# Nanobody variants against a copper amine oxidase-like domain protein

The target was a copper amine oxidase-like N-terminal domain-containing protein from Lentisphaera, possibly a single domain of it.

Target sequence: MRKNILIFALLSALSFSCINTPANLKNEEGQYVARNGKVIVHLDKQATDLFYPSLKYLADDLGAQITYSSKTKLAMQGKLDKGYEVSIELEQKLKSVCEVRVYSSRHKKPNDILSNQVISELLPLLQ

Starting nanobody, numbered sequentially: QVQLQESGGGLVQAGGSLRLSCAASGNIFSDEVVGWYRQAPGKEREFVAAIAGEVNTVYADSVKGRFTISRDNAKNTVYLQMNSLKPEDTAVYYCASKNDKYWGQGTQVTVSS

All structures and outcomes here were computed rather than measured, and real binding may differ.

## CDR1 and CDR2 along the target's strands

The swaps V34->I/G53->S were predicted to strengthen binding, and this variant became the parent sequence. In CDR1, I34 only grazed target L94, as valine had, and CDR2 position 53 made no stable contact with either residue. The gains came nearby, where binder V55 settled against target K26 and binder N56 against target H42. A small shift of CDR2 may be responsible, though neither swap can be credited alone.

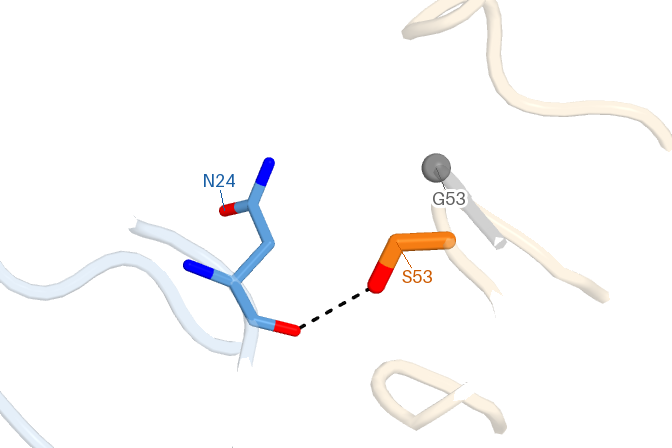
G53->S near target N24, with the old side chain in gray, the new one in orange and the target in blue. Throughout, dashed lines are the polar contacts of just the one model drawn; the text follows the consensus of the predictions, so the two can differ.

With V55->Q/N56->I, predicted affinity was far lower. In the parent sequence, V55 lay against target K26, while N56 hydrogen-bonded to target H42 and the backbone of target I40. The variant could not be placed reliably on the target. Isoleucine's side chain cannot form those bonds, a plausible cause, but the glutamine may also have contributed.

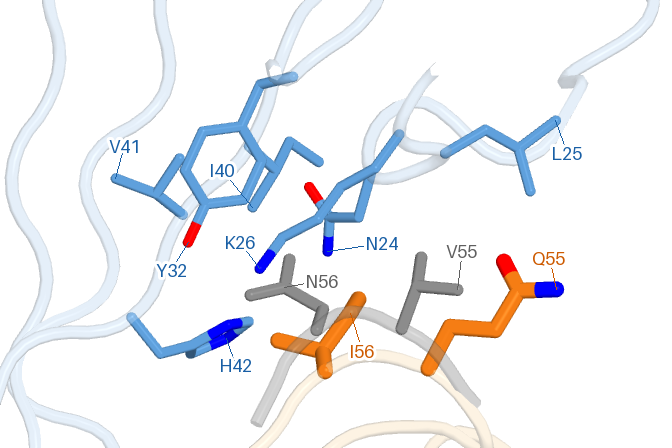
V55->Q/N56->I with target K26, I40, H42 and their neighbors.

A52->G/N56->S was computed to be favorable and was carried forward. Without its methyl group, binder position 52 only brushed target H42. The shorter S56 kept a hydrogen bond to that histidine and bonded to its backbone in place of the backbone of target I40. Binder V58 gained contact with target V97, while binder V55 left target K26. Together, the smaller residues may have let CDR2 fit the strand around H42 better.

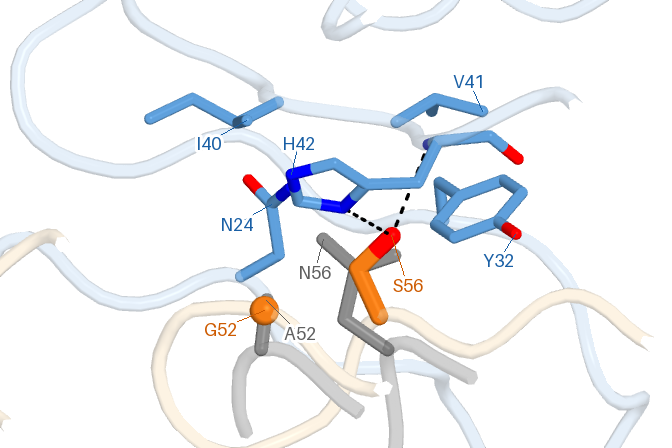
A52->G/N56->S beside target I40, V41 and H42.

The variant S56->Y/D100->Y was predicted to bind far more weakly. S56 had hydrogen-bonded to target H42, and D100, in CDR3, to the backbone of target K95. No dependable complex emerged with the tyrosines. Large rings probably fit poorly where short polar groups approach the target's backbone, although the two effects were not separated.

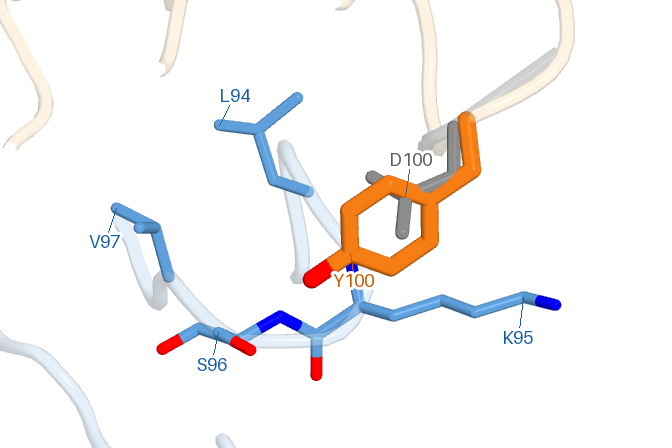
D100->Y, overlaid on the parent sequence's pose, with target L94, K95, S96 and V97.

Predicted affinity was higher with F29->S, which joined the parent sequence. Neither residue at this CDR1 position made a lasting contact with the target, but binder E32 gained a salt bridge to target K93. Removing the bulky ring may have let the loop rearrange and bring these opposite charges together.

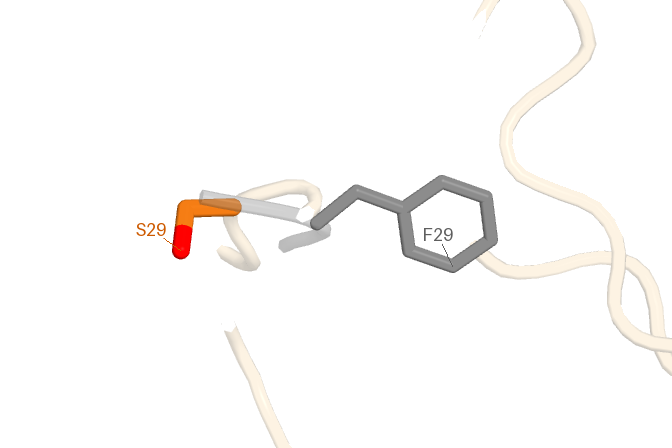
F29->S, with no target residue near enough to be drawn.

G52->S was inferior by the score, so glycine stayed. The serine lightly touched target N24 as well as H42. Binder S56 gained contact with N24 but lost its bond to the H42 backbone. In CDR1, D31 took over the salt bridge to target K93 from E32 and added a backbone hydrogen bond. The added side chain may have nudged S56 off the strand, a cost the new contacts apparently did not repay.

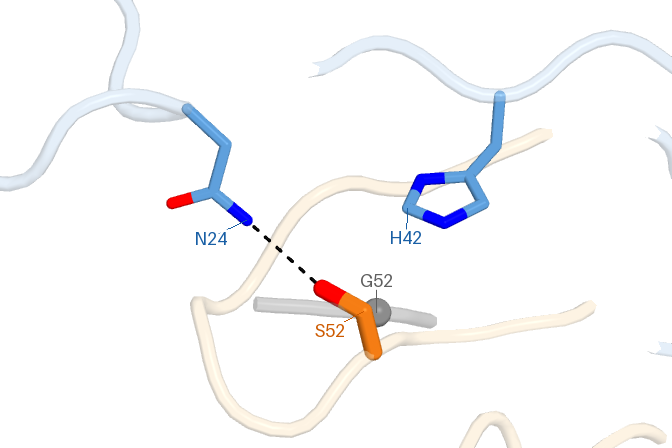
G52->S next to target N24 and H42.

## CDR3 and CDR1 around target L94

The swap S97->D was predicted to weaken binding and was dropped. Both residues made only marginal contact with target L94, and the salt bridge between binder E32 and target K93 disappeared. A carboxylate may be poorly accommodated beside a leucine, but the local contacts did not explain the result.

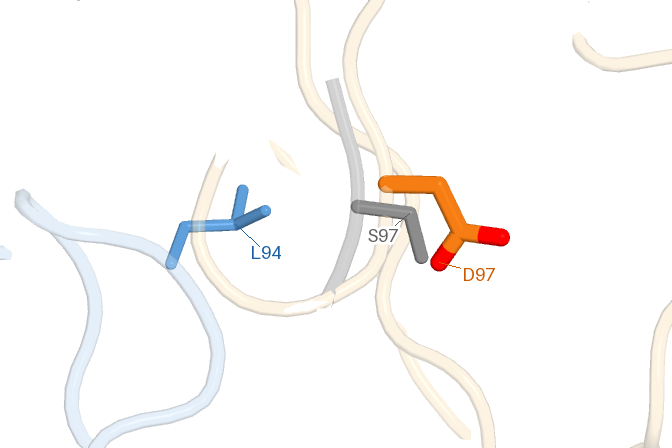
S97->D beside target L94.

A96->Y was computed to be strongly unfavorable. The binder's alanine, at the base of CDR3, had just reached target L94, and the variant had no well-defined binding position. Light contact need not mean spare room: the ring may have crowded the target or the nanobody's own neighboring residues.

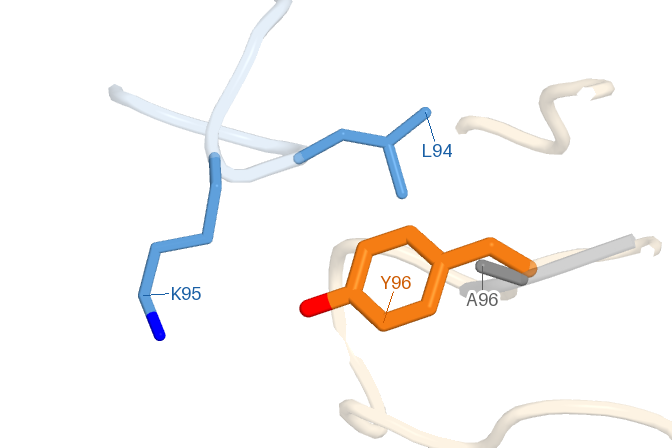
A96->Y, placed on the parent sequence's pose, near target L94 and K95.

For V33->W/N99->G, predicted affinity was much lower. Binder V33 had nestled among target H42, K93 and L94. Binder N99 had paired backbone to backbone with target K93 and also bonded to the backbone of K95. The variant's placement was uncertain. Tryptophan may have been too large for the valine's niche, glycine may have loosened CDR3, or both.

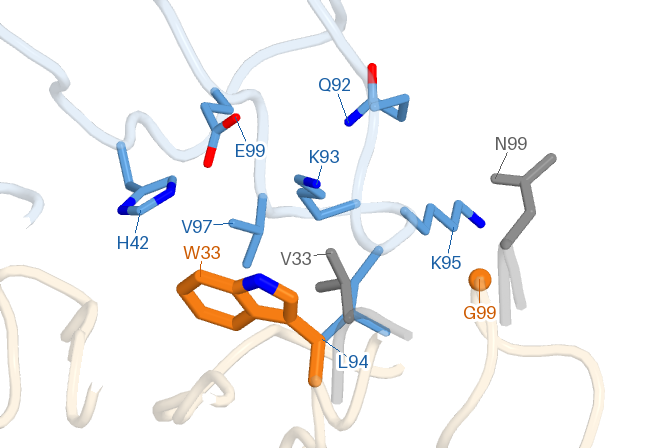
V33->W/N99->G among target residues including H42, K93, L94 and K95.

## The H42 strand and the K95 loop of the target

V58->H was far inferior by the score. The valine, in CDR2, had rested across target H42, L43, D44 and V97, whereas histidine kept only H42. Binder F47 also lost target D44, and S56 lost its bond to the H42 backbone, although N99 gained contact with target Q92. A compact nonpolar side chain seemed to suit this patch better than a larger polar ring.

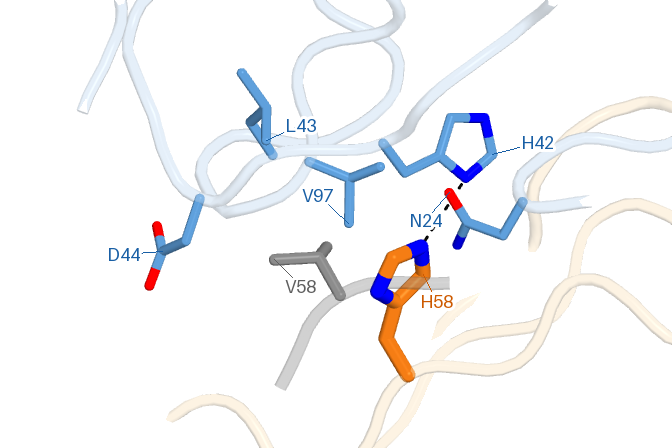
V58->H with target N24, H42, L43, D44 and V97.

On its own, D100->Q was predicted to weaken binding greatly. The aspartate had lain against target K95 and hydrogen-bonded to its backbone, and with glutamine no trustworthy arrangement was found. Since glutamine can also form hydrogen bonds, the position probably depends on aspartate's shorter reach, its negative charge near the lysine, or both.

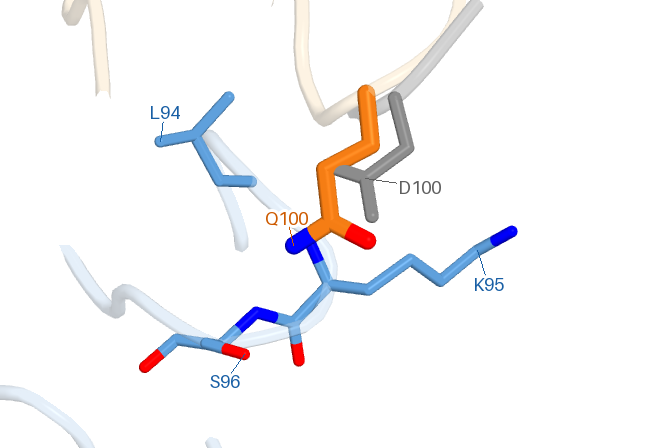
D100->Q, superimposed on the parent sequence's pose, by target L94, K95 and S96.

G35->Y/N99->W was computed to be highly unfavorable. Binder G35, in CDR1, had sat at the fringe of target L94, while N99 held the backbone of target K93 and K95. The prediction did not settle on a complex. Either aromatic side chain could have obstructed the close approach that backbone pairing requires.

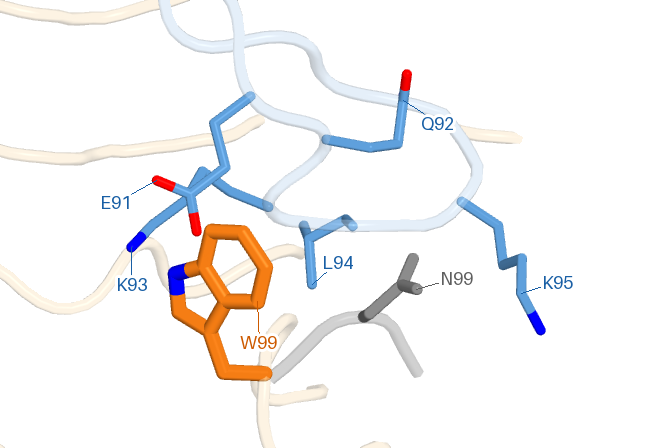
N99->W, set onto the parent sequence's pose, along target E91 to K95.

The variant E32->L/V58->H was predicted to bind much more weakly. Leucine gave up the salt bridge to target K93 and found no steady partner, though binder D31 gained a backbone hydrogen bond to that lysine. Here H58 touched target H42, L43 and D44 and bonded to the H42 backbone, yet it again missed target V97, and binder F47 again lost D44. The histidine had been very costly alone, so the leucine's share remained unclear.

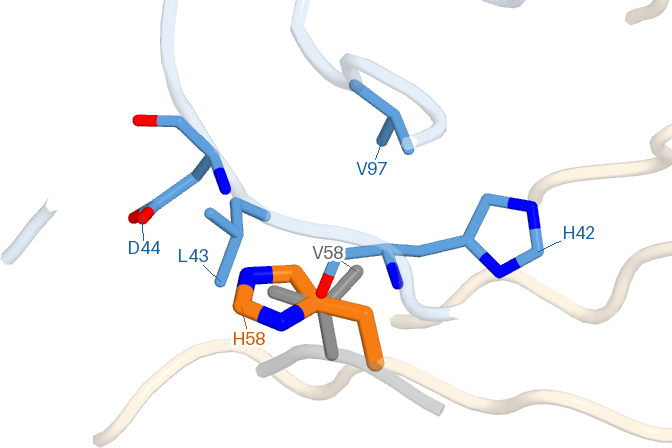
V58->H in the double variant, facing target H42, L43, D44 and V97.

By the score, G35->E/A96->L was far inferior. Both small binder residues had made only glancing contact with target L94, and their replacements left no credible docked structure. As with the earlier tyrosines at these positions, crowding was a likely cause, perhaps compounded by burial of the glutamate's charge.

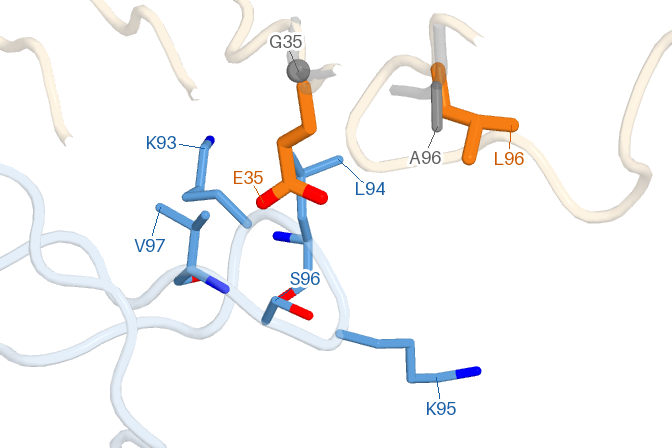
G35->E/A96->L opposite target K93 to V97.

Predicted affinity was far lower for K98->Y/D100->G. Binder K98 had only skimmed target K93 and L94, whereas D100 bonded to the backbone of K95. The variant's binding geometry was unresolved. Losing the aspartate could have been enough, given the result with glutamine, so little could be concluded about position 98.

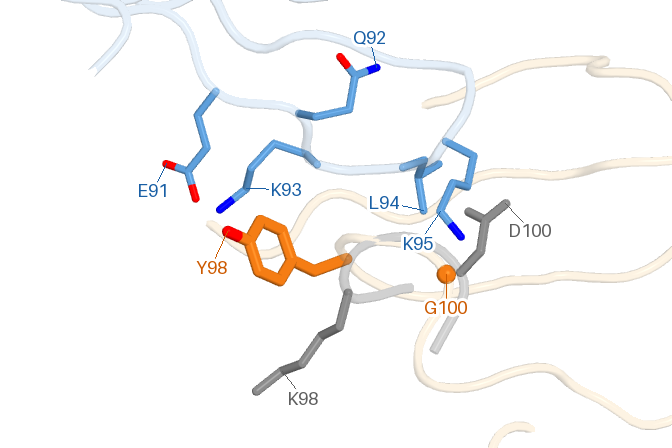
K98->Y/D100->G alongside target E91 to K95.

V58->K was predicted to weaken binding sharply. Of the patch that valine had covered, lysine retained only target D44, and it formed no salt bridge there. As with histidine alone, binder F47 lost D44 and S56 lost the target H42 backbone, while N99 gained target Q92. A close nonpolar fit appeared to matter more here than an opposite charge.

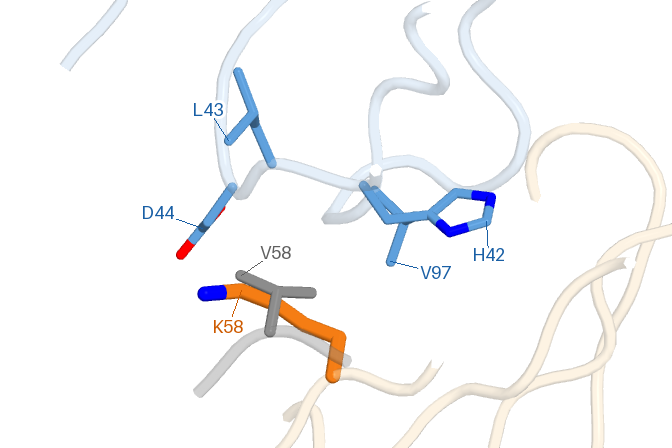
V58->K with target H42, L43, D44 and V97.

## The whole interface

The best design carried F29->S/V34->I/A52->G/G53->S/N56->S. Its predicted affinity was far higher than that of the starting nanobody, and its interface was modelled with confidence.

Final sequence: QVQLQESGGGLVQAGGSLRLSCAASGNISSDEVIGWYRQAPGKEREFVAAIGSEVSTVYADSVKGRFTISRDNAKNTVYLQMNSLKPEDTAVYYCASKNDKYWGQGTQVTVSS

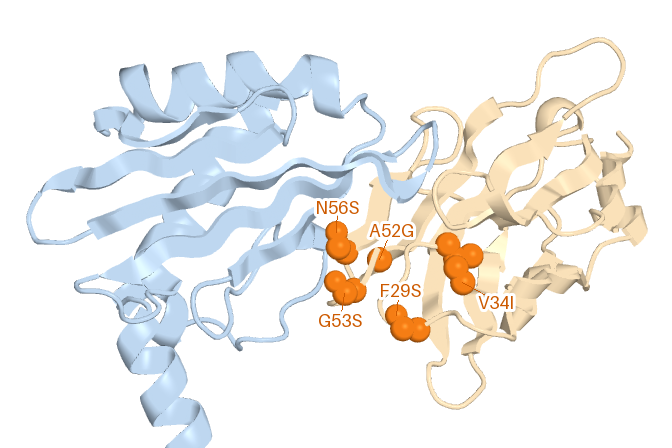
The final complex, with the target in pale blue, the binder in pale orange and side chains that differ from the start as orange spheres.

Along the target's H42 strand, the predictions favored compact binder residues: glycine at 52 together with a hydrogen-bonding serine at 56, and a nonpolar valine at 58 reaching target V97. Along target K93 to K95, they favored keeping binder V33 for nonpolar contact, N99 for backbone pairing and a short acidic side chain at 100. Serine at binder position 29 was preferred to phenylalanine, perhaps because it let E32 pair with target K93.

Other contacts in the final model were never tested by a swap. Framework Y37 hydrogen-bonded to target S96, framework F47 covered target D44, S96 and V97, and binder E54 formed a salt bridge with target R35.

The predictions argued against histidine or lysine at binder position 58, serine at 52, aspartate at 97, bulk at 96 and replacing D100. Large residues at 33, 35, 56 and 99 also looked unfavorable, though they were tried only in pairs. Overall, this target was predicted to prefer short side chains that let the binder approach its backbone, and every variant that introduced an aromatic ring was computed to be much less favorable.